The target is a bacterial protein described as a DUF4468 domain-containing protein, and the chain used here may be one domain of it. Its sequence is: MNRFYLYNIIALSSGLLNCQVNWHEGNMNKLANFNVNVVVDGLEGTVSSEWIQSKIVEELDEYKIQSSENIEYPLLRILLMGKSMIEVPGTYYIIEFSVIHHSVTIEEYSESFTYNEQINKFRVSKLYEHQSIGYSNNEHLRERLLTALDGHMSLFISQWFADNPRRQY

The binder is a minibinder of 84 residues, and the working design at the outset is: SELKDALLEVLEIAETDDQPEIVEKAEEYTEEYAADEDAGLFFKLALDTFAGVDDPEILRERLRFVKKRIKKFLRRRFPDALDQ

Predicted structure:
């Protein structure tokens, strides 16, 4: 995989987030169940997607945020990508949390639809996103990944709390 | 380290239910440790979690959350910080 595409995607996403502070505020209101999907690419020797998924599901359950494999629920996608280089001892990595779900435009929302009509009008939209990039030597890579993952999880749960204040009561 | 001590201080204040003091310290440490992008996160997390919360029961749940996340970070970054 081309490292320049990886860096360009990160830089572009970071710039969008910096320009659109608060764009995801409120987007997770009343979303209490997530379809969790973890993708690990280039880091399989350090972490497994199955292990990370089980930890994510366990942490969501601790805060009474449910998870299921029902495709009609919002997708919580966790992406861990890494690349090690021969010239430099260590690994560059990217971690992304995102929530992807169906949405309608404001124009389409103002029209009355039946369930079947609503399915035809839905768009797939990103409701939440947080990305980070890191670098670690191989001896500390797992620790650094898990620390970064924990930070991402904390930010996700904090935003979920902000979007769902009555659920915490 | 100074970061370790700052995180432990926020944990100690969280035990007292003193919301204005937590917010004050979270603001101070967010700016002081902004260059440490892993650790600055947890001070900002504390600030964002407490700001604008009026309901005491919601605040108590939020304090529990922040304490758990800071402790988890401390166990990874400063493994001896929570040894009692």
């Amino acid at each position: 995989m081309n490292r320049f595409y990886l860096y360009n995607i990160i830089a572009l996403s970071s710039g969008l987030l910096n320009c659109q502070v608060n764009w995801h505020e409120g987007n997770m209101n009343k979303l209490a169940n997530f379809n969790v999907n973890v993708v690990v690419d280039g880091l399989e020797g350090t972490v497994s997607s199955e292990w990370i998924q089980s930890k994510i599901v366990e942490e969501l359950d601790e805060y009474k945020i449910q998870s299921s494999e029902n495709i009609e629920y919002p997708l919580l996608r966790i992406l861990l990508m890494g690349k090690s280089m021969i010239e430099v001892p260590g690994t560059y990595y990217i971690i992304e949390f995102s929530v992807i779900h169906h949405s309608v435009t404001i124009e389409e929302y103002s029209e009355s639809f039946t369930y079947n009509e609503q399915i035809n009008k839905f768009r797939v939209s990103k409701l939440y996103e947080h990305q980070s990039i890191g670098y670690s030597n191989n001896e500390h890579l797992r620790e650094r990944l898990l620390t970064a993952l924990d930070g991402h999880m904390s930010l996700f749960i904090s935003q979920w709390f902000a979007d769902n204040p009555r659920r915490q009561y | 380290s100074e970061l370790k001590d700052a995180l432990l201080e926020v944990l100690e204040i969280a035990e007292t239910d003193d919301q204005p003091e937590i917010v004050e310290k979270a603001e101070e440490y967010t700016e002081e440790y902004a260059a440490d992008e892993d650790a600055g996160l947890f001070f900002k997390l504390a600030l964002d979690t407490f700001a604008g919360v009026d309901d005491p029961e919601i605040l108590r749940e939020r304090l529990r959350f922040v304490k758990k996340r800071i402790k988890k970070f401390l166990r990874r970054r400063f493994p001896d910080a929570l040894d009692q």

The site on the target is built mostly from helices. One contributes K55, E59, E62 and Y63; a longer stretch, from E143 to A162, supplies most of the rest. Strand residues H130, S132 and I133 lie at one edge, and the closing segment N164 to Y169 at another. The surface is mixed: acids (E59, E62, E143, D150) sit near greasy or aromatic side chains (Y63, L155, I157, F161). All structures and all verdicts on binding come from a structure prediction model and the way it scores the interface; nothing here was measured.

The binder meets this site with its third and fourth helices. On helix 3, L41 rests against G151 and L155, and L45 against S154. On helix 4, F65 sits among Y63, S154, I157, S158 and F161, while K68, R69 and K72 form salt bridges with the target's acids. R62 hydrogen-bonds to the backbone of F161, I58 touches Y169, and F73 and R76 lie against T147.

The first variant combines A35->G, in a loop, with T49->A, on helix 3. It comes out behind in the prediction, so the working design is unchanged. A35 has no steady target contact and T49 only grazes S158. The model finds no reliable placement for the variant, and such slight contacts do not explain the result.

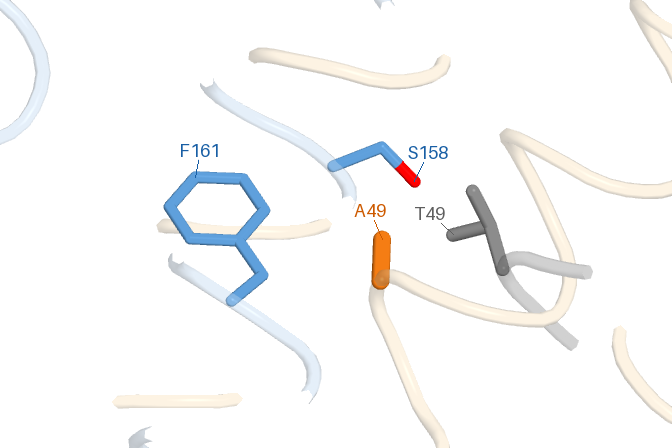
Close-up of T49->A with target residues S158 and F161; the old side chain is gray, the new one orange and the target's residues blue. Each close-up shows one of several predicted models, with close polar atoms joined by dashes; some don't hold up in repeat predictions, and the text doesn't count them.

The next variant joins D55->Y, in a loop, to R69->K, on helix 4. The pair is predicted to be severely damaging and is set aside. D55 has only a marginal contact with the target's Y169, but R69 forms salt bridges with E59 and D150 and hydrogen bonds to S154 and the backbone of D150. Lysine keeps the positive charge but has fewer hydrogen-bonding groups than arginine, which may matter here. The variant's own contacts cannot be read with confidence.

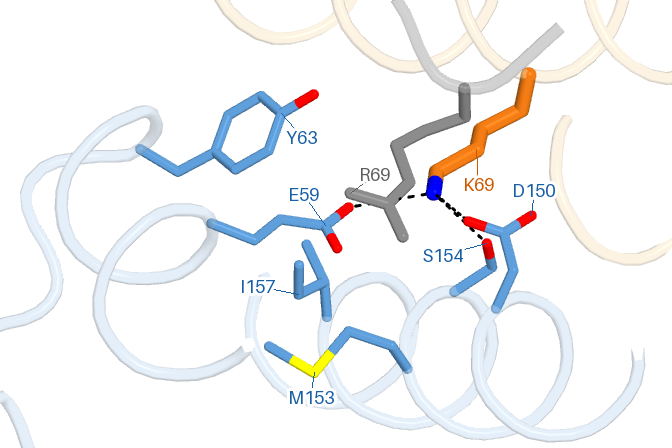
Close-up of R69->K with target residues E59, Y63, D150, M153, S154 and I157.

L41->I on helix 3 is then tried with R62->I on helix 4. This variant is predicted to destabilize the complex, and the working design stands. L41->I exchanges one greasy side chain for another beside G151 and L155. R62->I is the larger chemical change: isoleucine cannot replace the arginine side chain's hydrogen bond to the backbone of F161, a plausible part of the loss. The two swaps are not separated, and the new interface is unresolved.

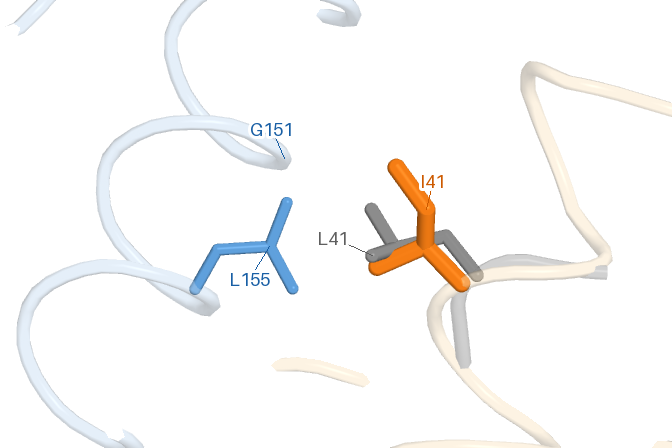
Close-up of L41->I, the variant laid onto the earlier design's pose, with target residues G151 and L155.

Two helix 4 swaps follow, E57->L and K72->Y. Together they come out far behind in the prediction and are not kept. E57 has no steady partner on the target, whereas K72 forms salt bridges with E59 and D150. Tyrosine carries no positive charge to offer these acids, which probably contributes, although the variant yields no trustworthy interface to confirm it.

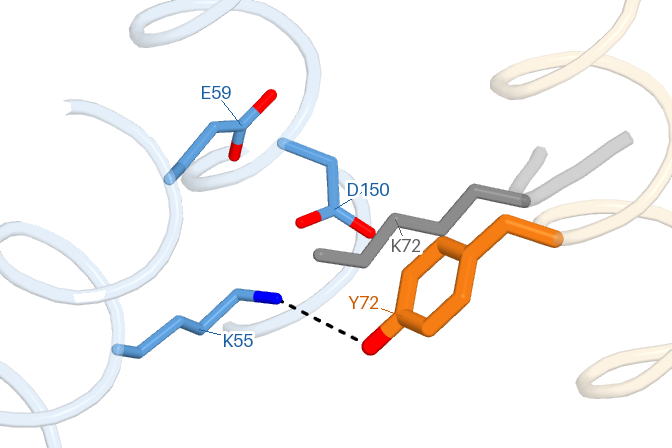
Close-up of K72->Y with target residues K55, E59 and D150.

A35->G returns, now with D38->E at the start of helix 3. This variant comes out ahead in the prediction, by a plain margin, and becomes the working design. D38 only brushes R144 and T147; E38 lies against both and forms a salt bridge with R144. The longer acid probably reaches the arginine better. L41 also gains A148 and H152, and F42 gains G151, while K68 loses its packing on E62 and R76 its packing on L146. G35 still has no steady contact, so its share is unknown.

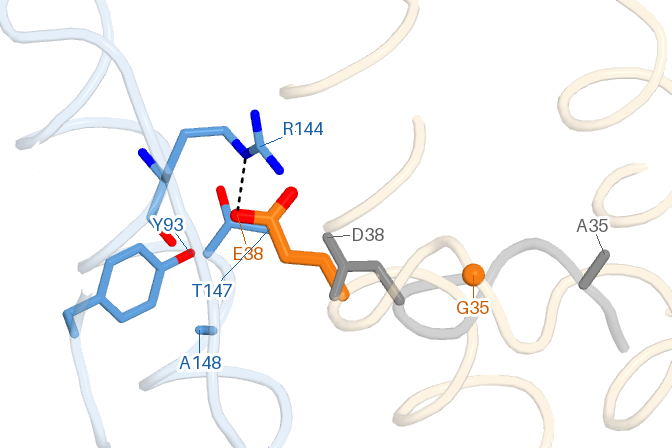
Close-up of D38->E and A35->G with target residues Y93, R144, T147 and A148.

The next variant pairs D54->E, in a loop, with R69->Q. It is predicted to be highly damaging, and the working design is retained. D54 has no steady target contact. At R69, glutamine is neutral and cannot form the salt bridges with E59 and D150, a likely contributor to the loss. Again, the model gives no dependable view of the altered interface.

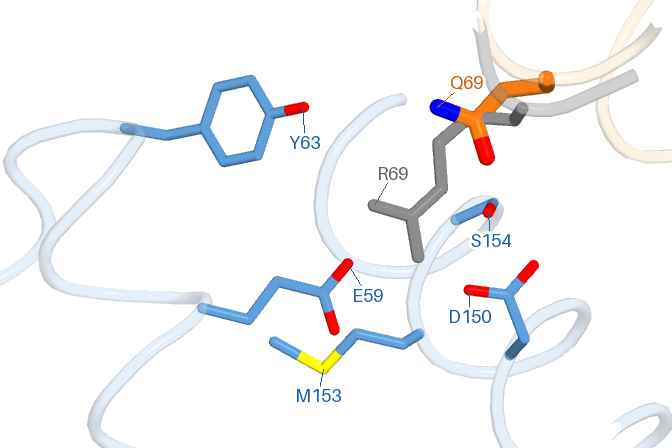
Close-up of R69->Q, the variant laid onto the earlier design's pose, with target residues E59, Y63, D150, M153 and S154.

L45->K on helix 3 is combined with F65->L on helix 4. The prediction puts this variant far behind, and neither swap is carried forward. L45 rests on S154 and L155, and F65 fills the space among Y63, S154, I157, S158 and F161. Leucine stays greasy but lacks the aromatic ring, so poorer filling of that space may play a part. How much the new lysine adds cannot be told.

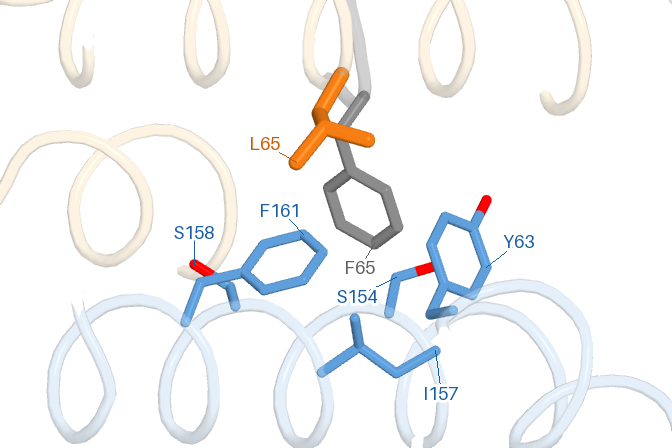
Close-up of F65->L, the variant laid onto the earlier design's pose, with target residues Y63, S154, I157, S158 and F161.

R69->Q is tried again, this time beside D48->N on helix 3. The combination is predicted to destabilize the complex strongly, and the working design does not change. Here the model does show an interface, but a shifted one. Q69 keeps a hydrogen bond to S154 yet has lost both salt bridges, as expected of a neutral side chain, and N48 barely meets S158 and A162. New packing by L45 on S158, T49 on F161 and V53 on P165 accompanies the loss of E38's contacts with R144 and T147.

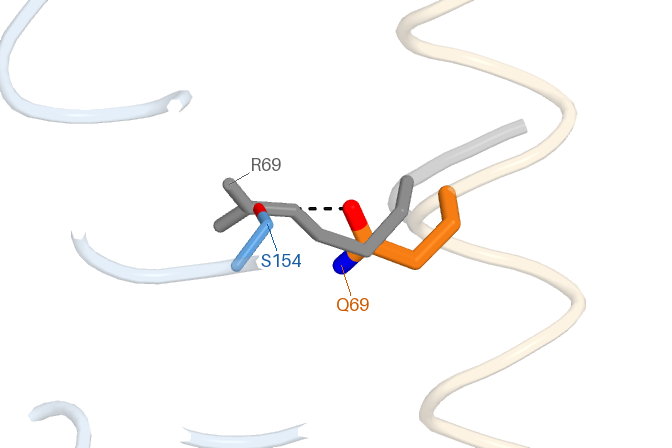
Close-up of R69->Q, the old binder laid onto the new pose, with target residue S154.

D48->N also appears with T49->A, both on helix 3. This variant, too, is predicted to be severely damaging and is dropped. N48 gains a hydrogen bond to S158 and packs on it, while A49 only grazes F161. The binder shifts again: L45 reaches S158, V53 reaches P165 and I58 reaches R166, but E38 loses R144 and T147. Losing that salt bridge may outweigh the new contacts; a hydrogen bond from N48 is evidently not enough by itself.

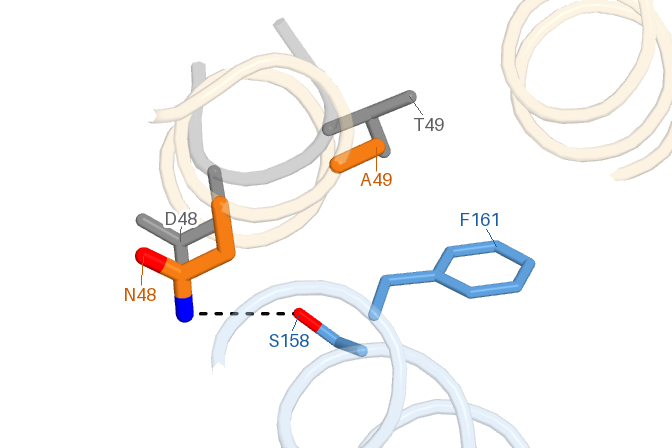
Close-up of D48->N and T49->A, the old binder laid onto the new pose, with target residues S158 and F161.

Helix 3 is changed again by E38->D with F42->K. The result is far behind in the prediction, leaving the working design in place. E38 holds R144 and T147, and F42 packs on G151. Lysine replaces a greasy aromatic ring with a charge, which may be costly there, but the shorter acid changes at the same time and no reliable interface emerges to divide the blame.

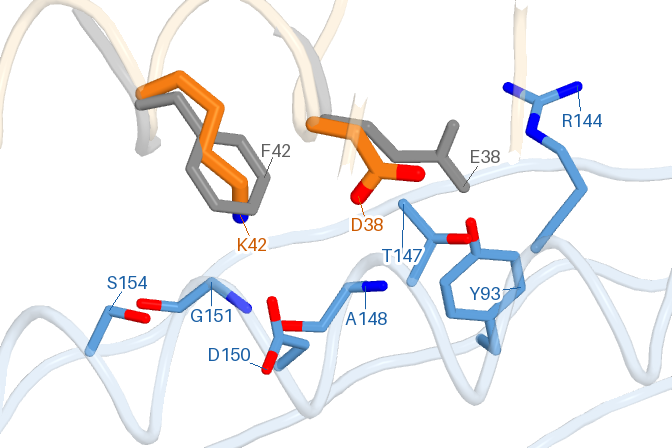
Close-up of E38->D and F42->K, the variant laid onto the earlier design's pose, with target residues Y93, R144, T147, A148, D150, G151 and S154.

On helix 4, I58->G is joined to E61->A. The pair is predicted to be strongly damaging and is rejected. In the working design I58 only skims P165 and E61 has no steady partner, so lost contacts explain little. Glycine's flexibility might loosen the helix, but the model offers no settled interface by which to judge.

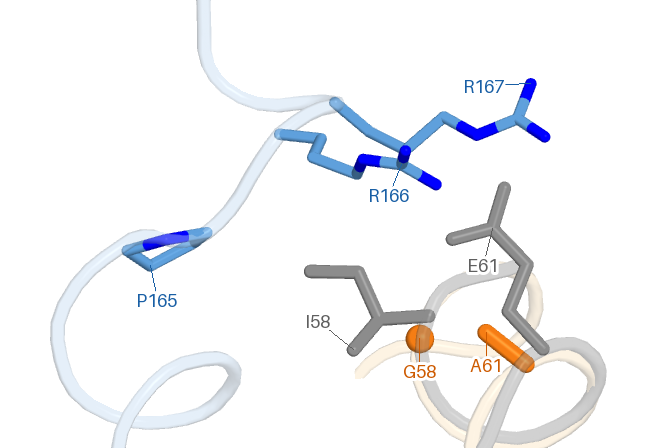
Close-up of E61->A and I58->G, the variant laid onto the earlier design's pose, with target residues P165, R166 and R167.

Two leucines of helix 3 change together in L41->E plus L45->Q. The prediction places this variant far behind, and the leucines stay. L41 packs on A148, G151, H152 and L155, and L45 on S154 and L155. Putting a charged glutamate in L41's largely greasy surroundings is a probable cost; the effect of glutamine at 45 cannot be isolated, and the altered contacts remain unclear.

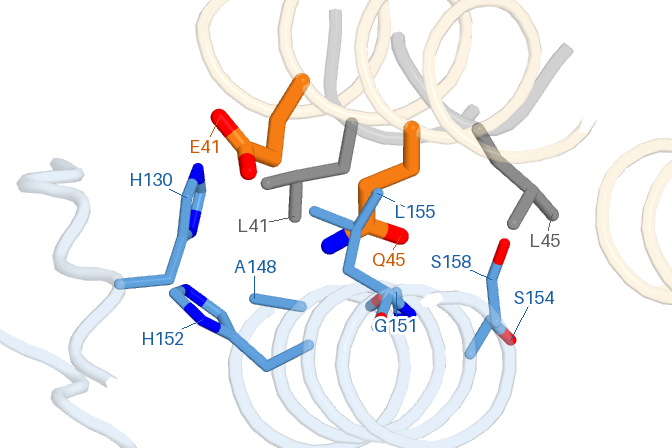
Close-up of L41->E and L45->Q, the variant laid onto the earlier design's pose, with target residues H130, A148, G151, H152, S154, L155 and S158.

L45->S and D48->N, one helical turn apart, make up the next variant. It is predicted to be highly advantageous, a large gain, and becomes the working design. S45 keeps S154 but gives up L155; N48, where the aspartate barely touched L155, now hydrogen-bonds to S158 and packs on it. L41 gains H130, A51 gains A162 and I58 gains R166, while E38 loses its packing on R144, L41 its packing on A148 and F42 its packing on G151. Two small polar side chains seem to suit the serines here, though only as a pair: the same N48 bond accompanies a heavy loss when L45 is kept and T49 becomes alanine.

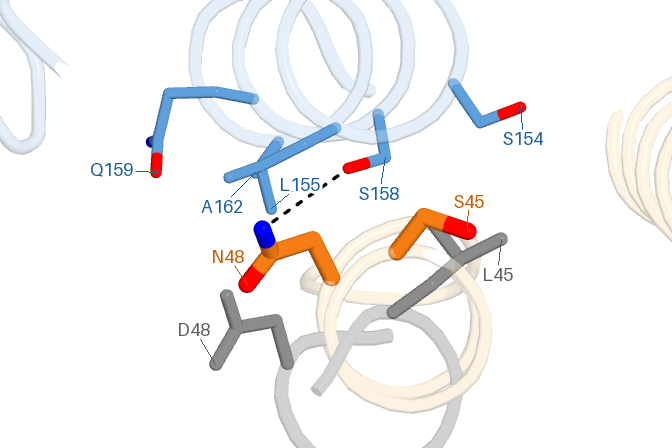
Close-up of L45->S and D48->N with target residues S154, L155, S158, Q159 and A162.

Helix 4 then takes E61->P and F65->W. This variant is predicted to destabilize the complex severely and goes no further. E61 now packs on Q168 and Y169, with one hydrogen bond from its own backbone to Y169 and another from its side chain to the backbone of Y169. F65 packs on Y63, S154, I157 and F161. Proline tends to disrupt helices, a likely problem here, but the larger tryptophan may also contribute, and the model does not settle on an interface.

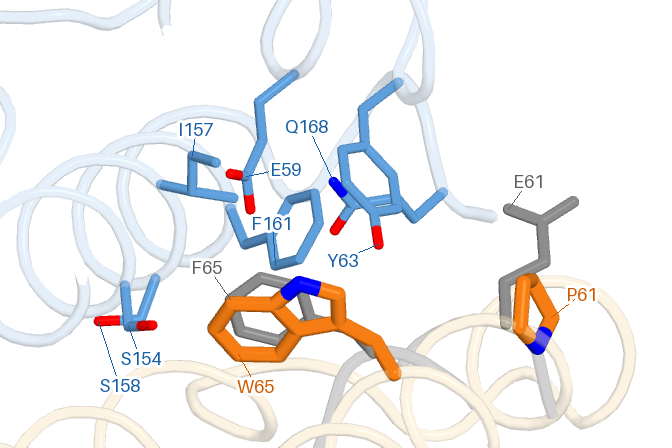
Close-up of F65->W and E61->P with target residues E59, Y63, S154, I157, S158, F161 and Q168.

E38->D is now tested with G40->V, also on helix 3. The variant comes out ahead in the prediction, clearly though not by a large step, and is carried forward. D38 keeps T147 but loses the salt bridge with R144, and V40, like G40, has no steady target contact. R62 regains a hydrogen bond to the backbone of F161, while R76 loses its packing on D150. Valine is less flexible than glycine and may steady the helix, an inference the contacts cannot test.

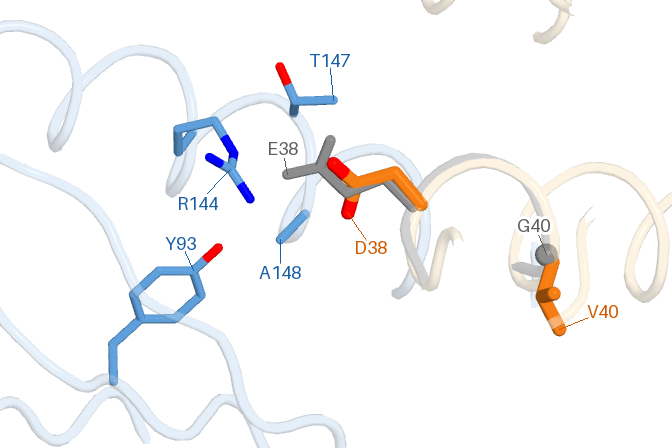
Close-up of E38->D and G40->V with target residues Y93, R144, T147 and A148.

T49->F on helix 3 is paired with E61->V on helix 4. The pair is predicted to be tolerated, with essentially no change, so the working design is kept. F49 packs on I157, S158 and F161, where T49 only grazed the last two. V61 keeps Q168 but loses Y169 and both hydrogen bonds. R62 exchanges its bond to the backbone of F161 for one to that of P165, and F65 loses S154 and I157. Aromatic gains and polar losses may roughly cancel.

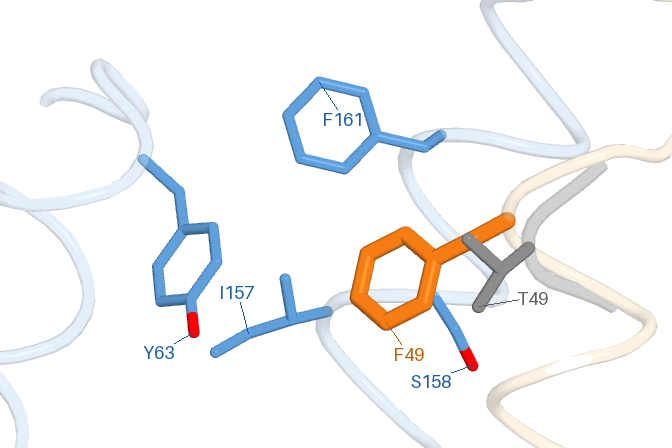
Close-up of T49->F with target residues Y63, I157, S158 and F161.

R64->Q and F65->R, neighbors on helix 4, form another variant. It is predicted to be severely damaging and is discarded. R64 barely meets Y169, but F65 packs on Y63, S154, I157 and F161. Placing a charge where an aromatic ring sits against greasy residues is a plausible cause, though the interface is again unresolved.

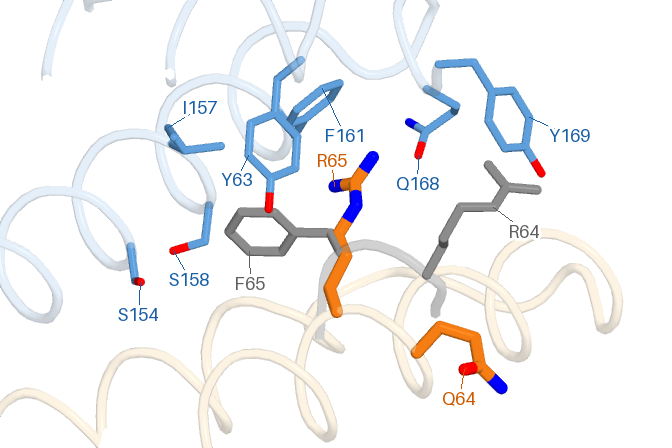
Close-up of F65->R and R64->Q with target residues Y63, S154, I157, S158, F161, Q168 and Y169.

The best design is therefore the one carrying A35->G, G40->V, L45->S and D48->N relative to the start, with D38 restored. It is predicted to bind far better than the starting design, and its modelled interface is confident. Its sequence is: SELKDALLEVLEIAETDDQPEIVEKAEEYTEEYAGDEDAVLFFKSALNTFAGVDDPEILRERLRFVKKRIKKFLRRRFPDALDQ

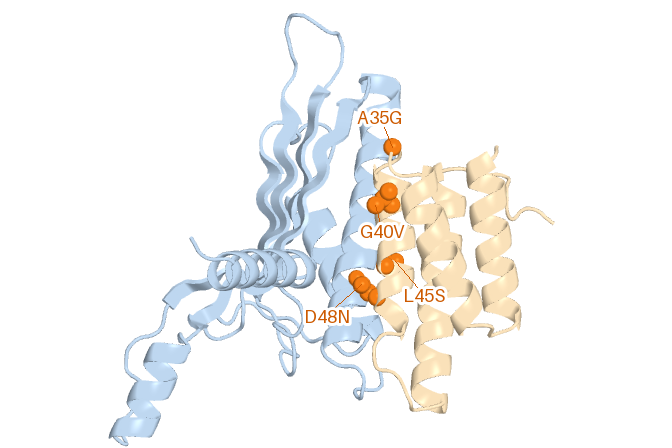
The whole final complex, with the target pale blue, the binder pale orange and the side chains that differ from the start shown as orange spheres.

The predictions favor a binder that matches this target's two characters at once. Helix 4 carries much of the interface. At 65 they favor phenylalanine among Y63, S154, I157 and F161: leucine, tryptophan and arginine all accompany large losses, though never alone. At 69 they favor arginine, which meets E59, S154 and the backbone of D150; lysine and glutamine fare badly in every pairing. Positive side chains at 68, 72 and 76 suit the nearby acids, although K72 and R76 also lie close to the target's K55, a possible cost. R62 is best kept for its hydrogen bonds to the backbone of F161, N164 and R167. E61 bonds with Y169, but valine there is tolerated alongside F49, so the need is not absolute.

On helix 3, a greasy residue at 41 suits G151 and H152, and the paired S45 and N48 suit S154 and S158; neither of those two is proven alone. An acid at 38 works as glutamate or aspartate, depending on its companions. What the predictions advise against is removing the positive charge at 69 or 72, replacing the ring at 65, or placing a charge at 41, with the caution that each of these swaps was tested only in company.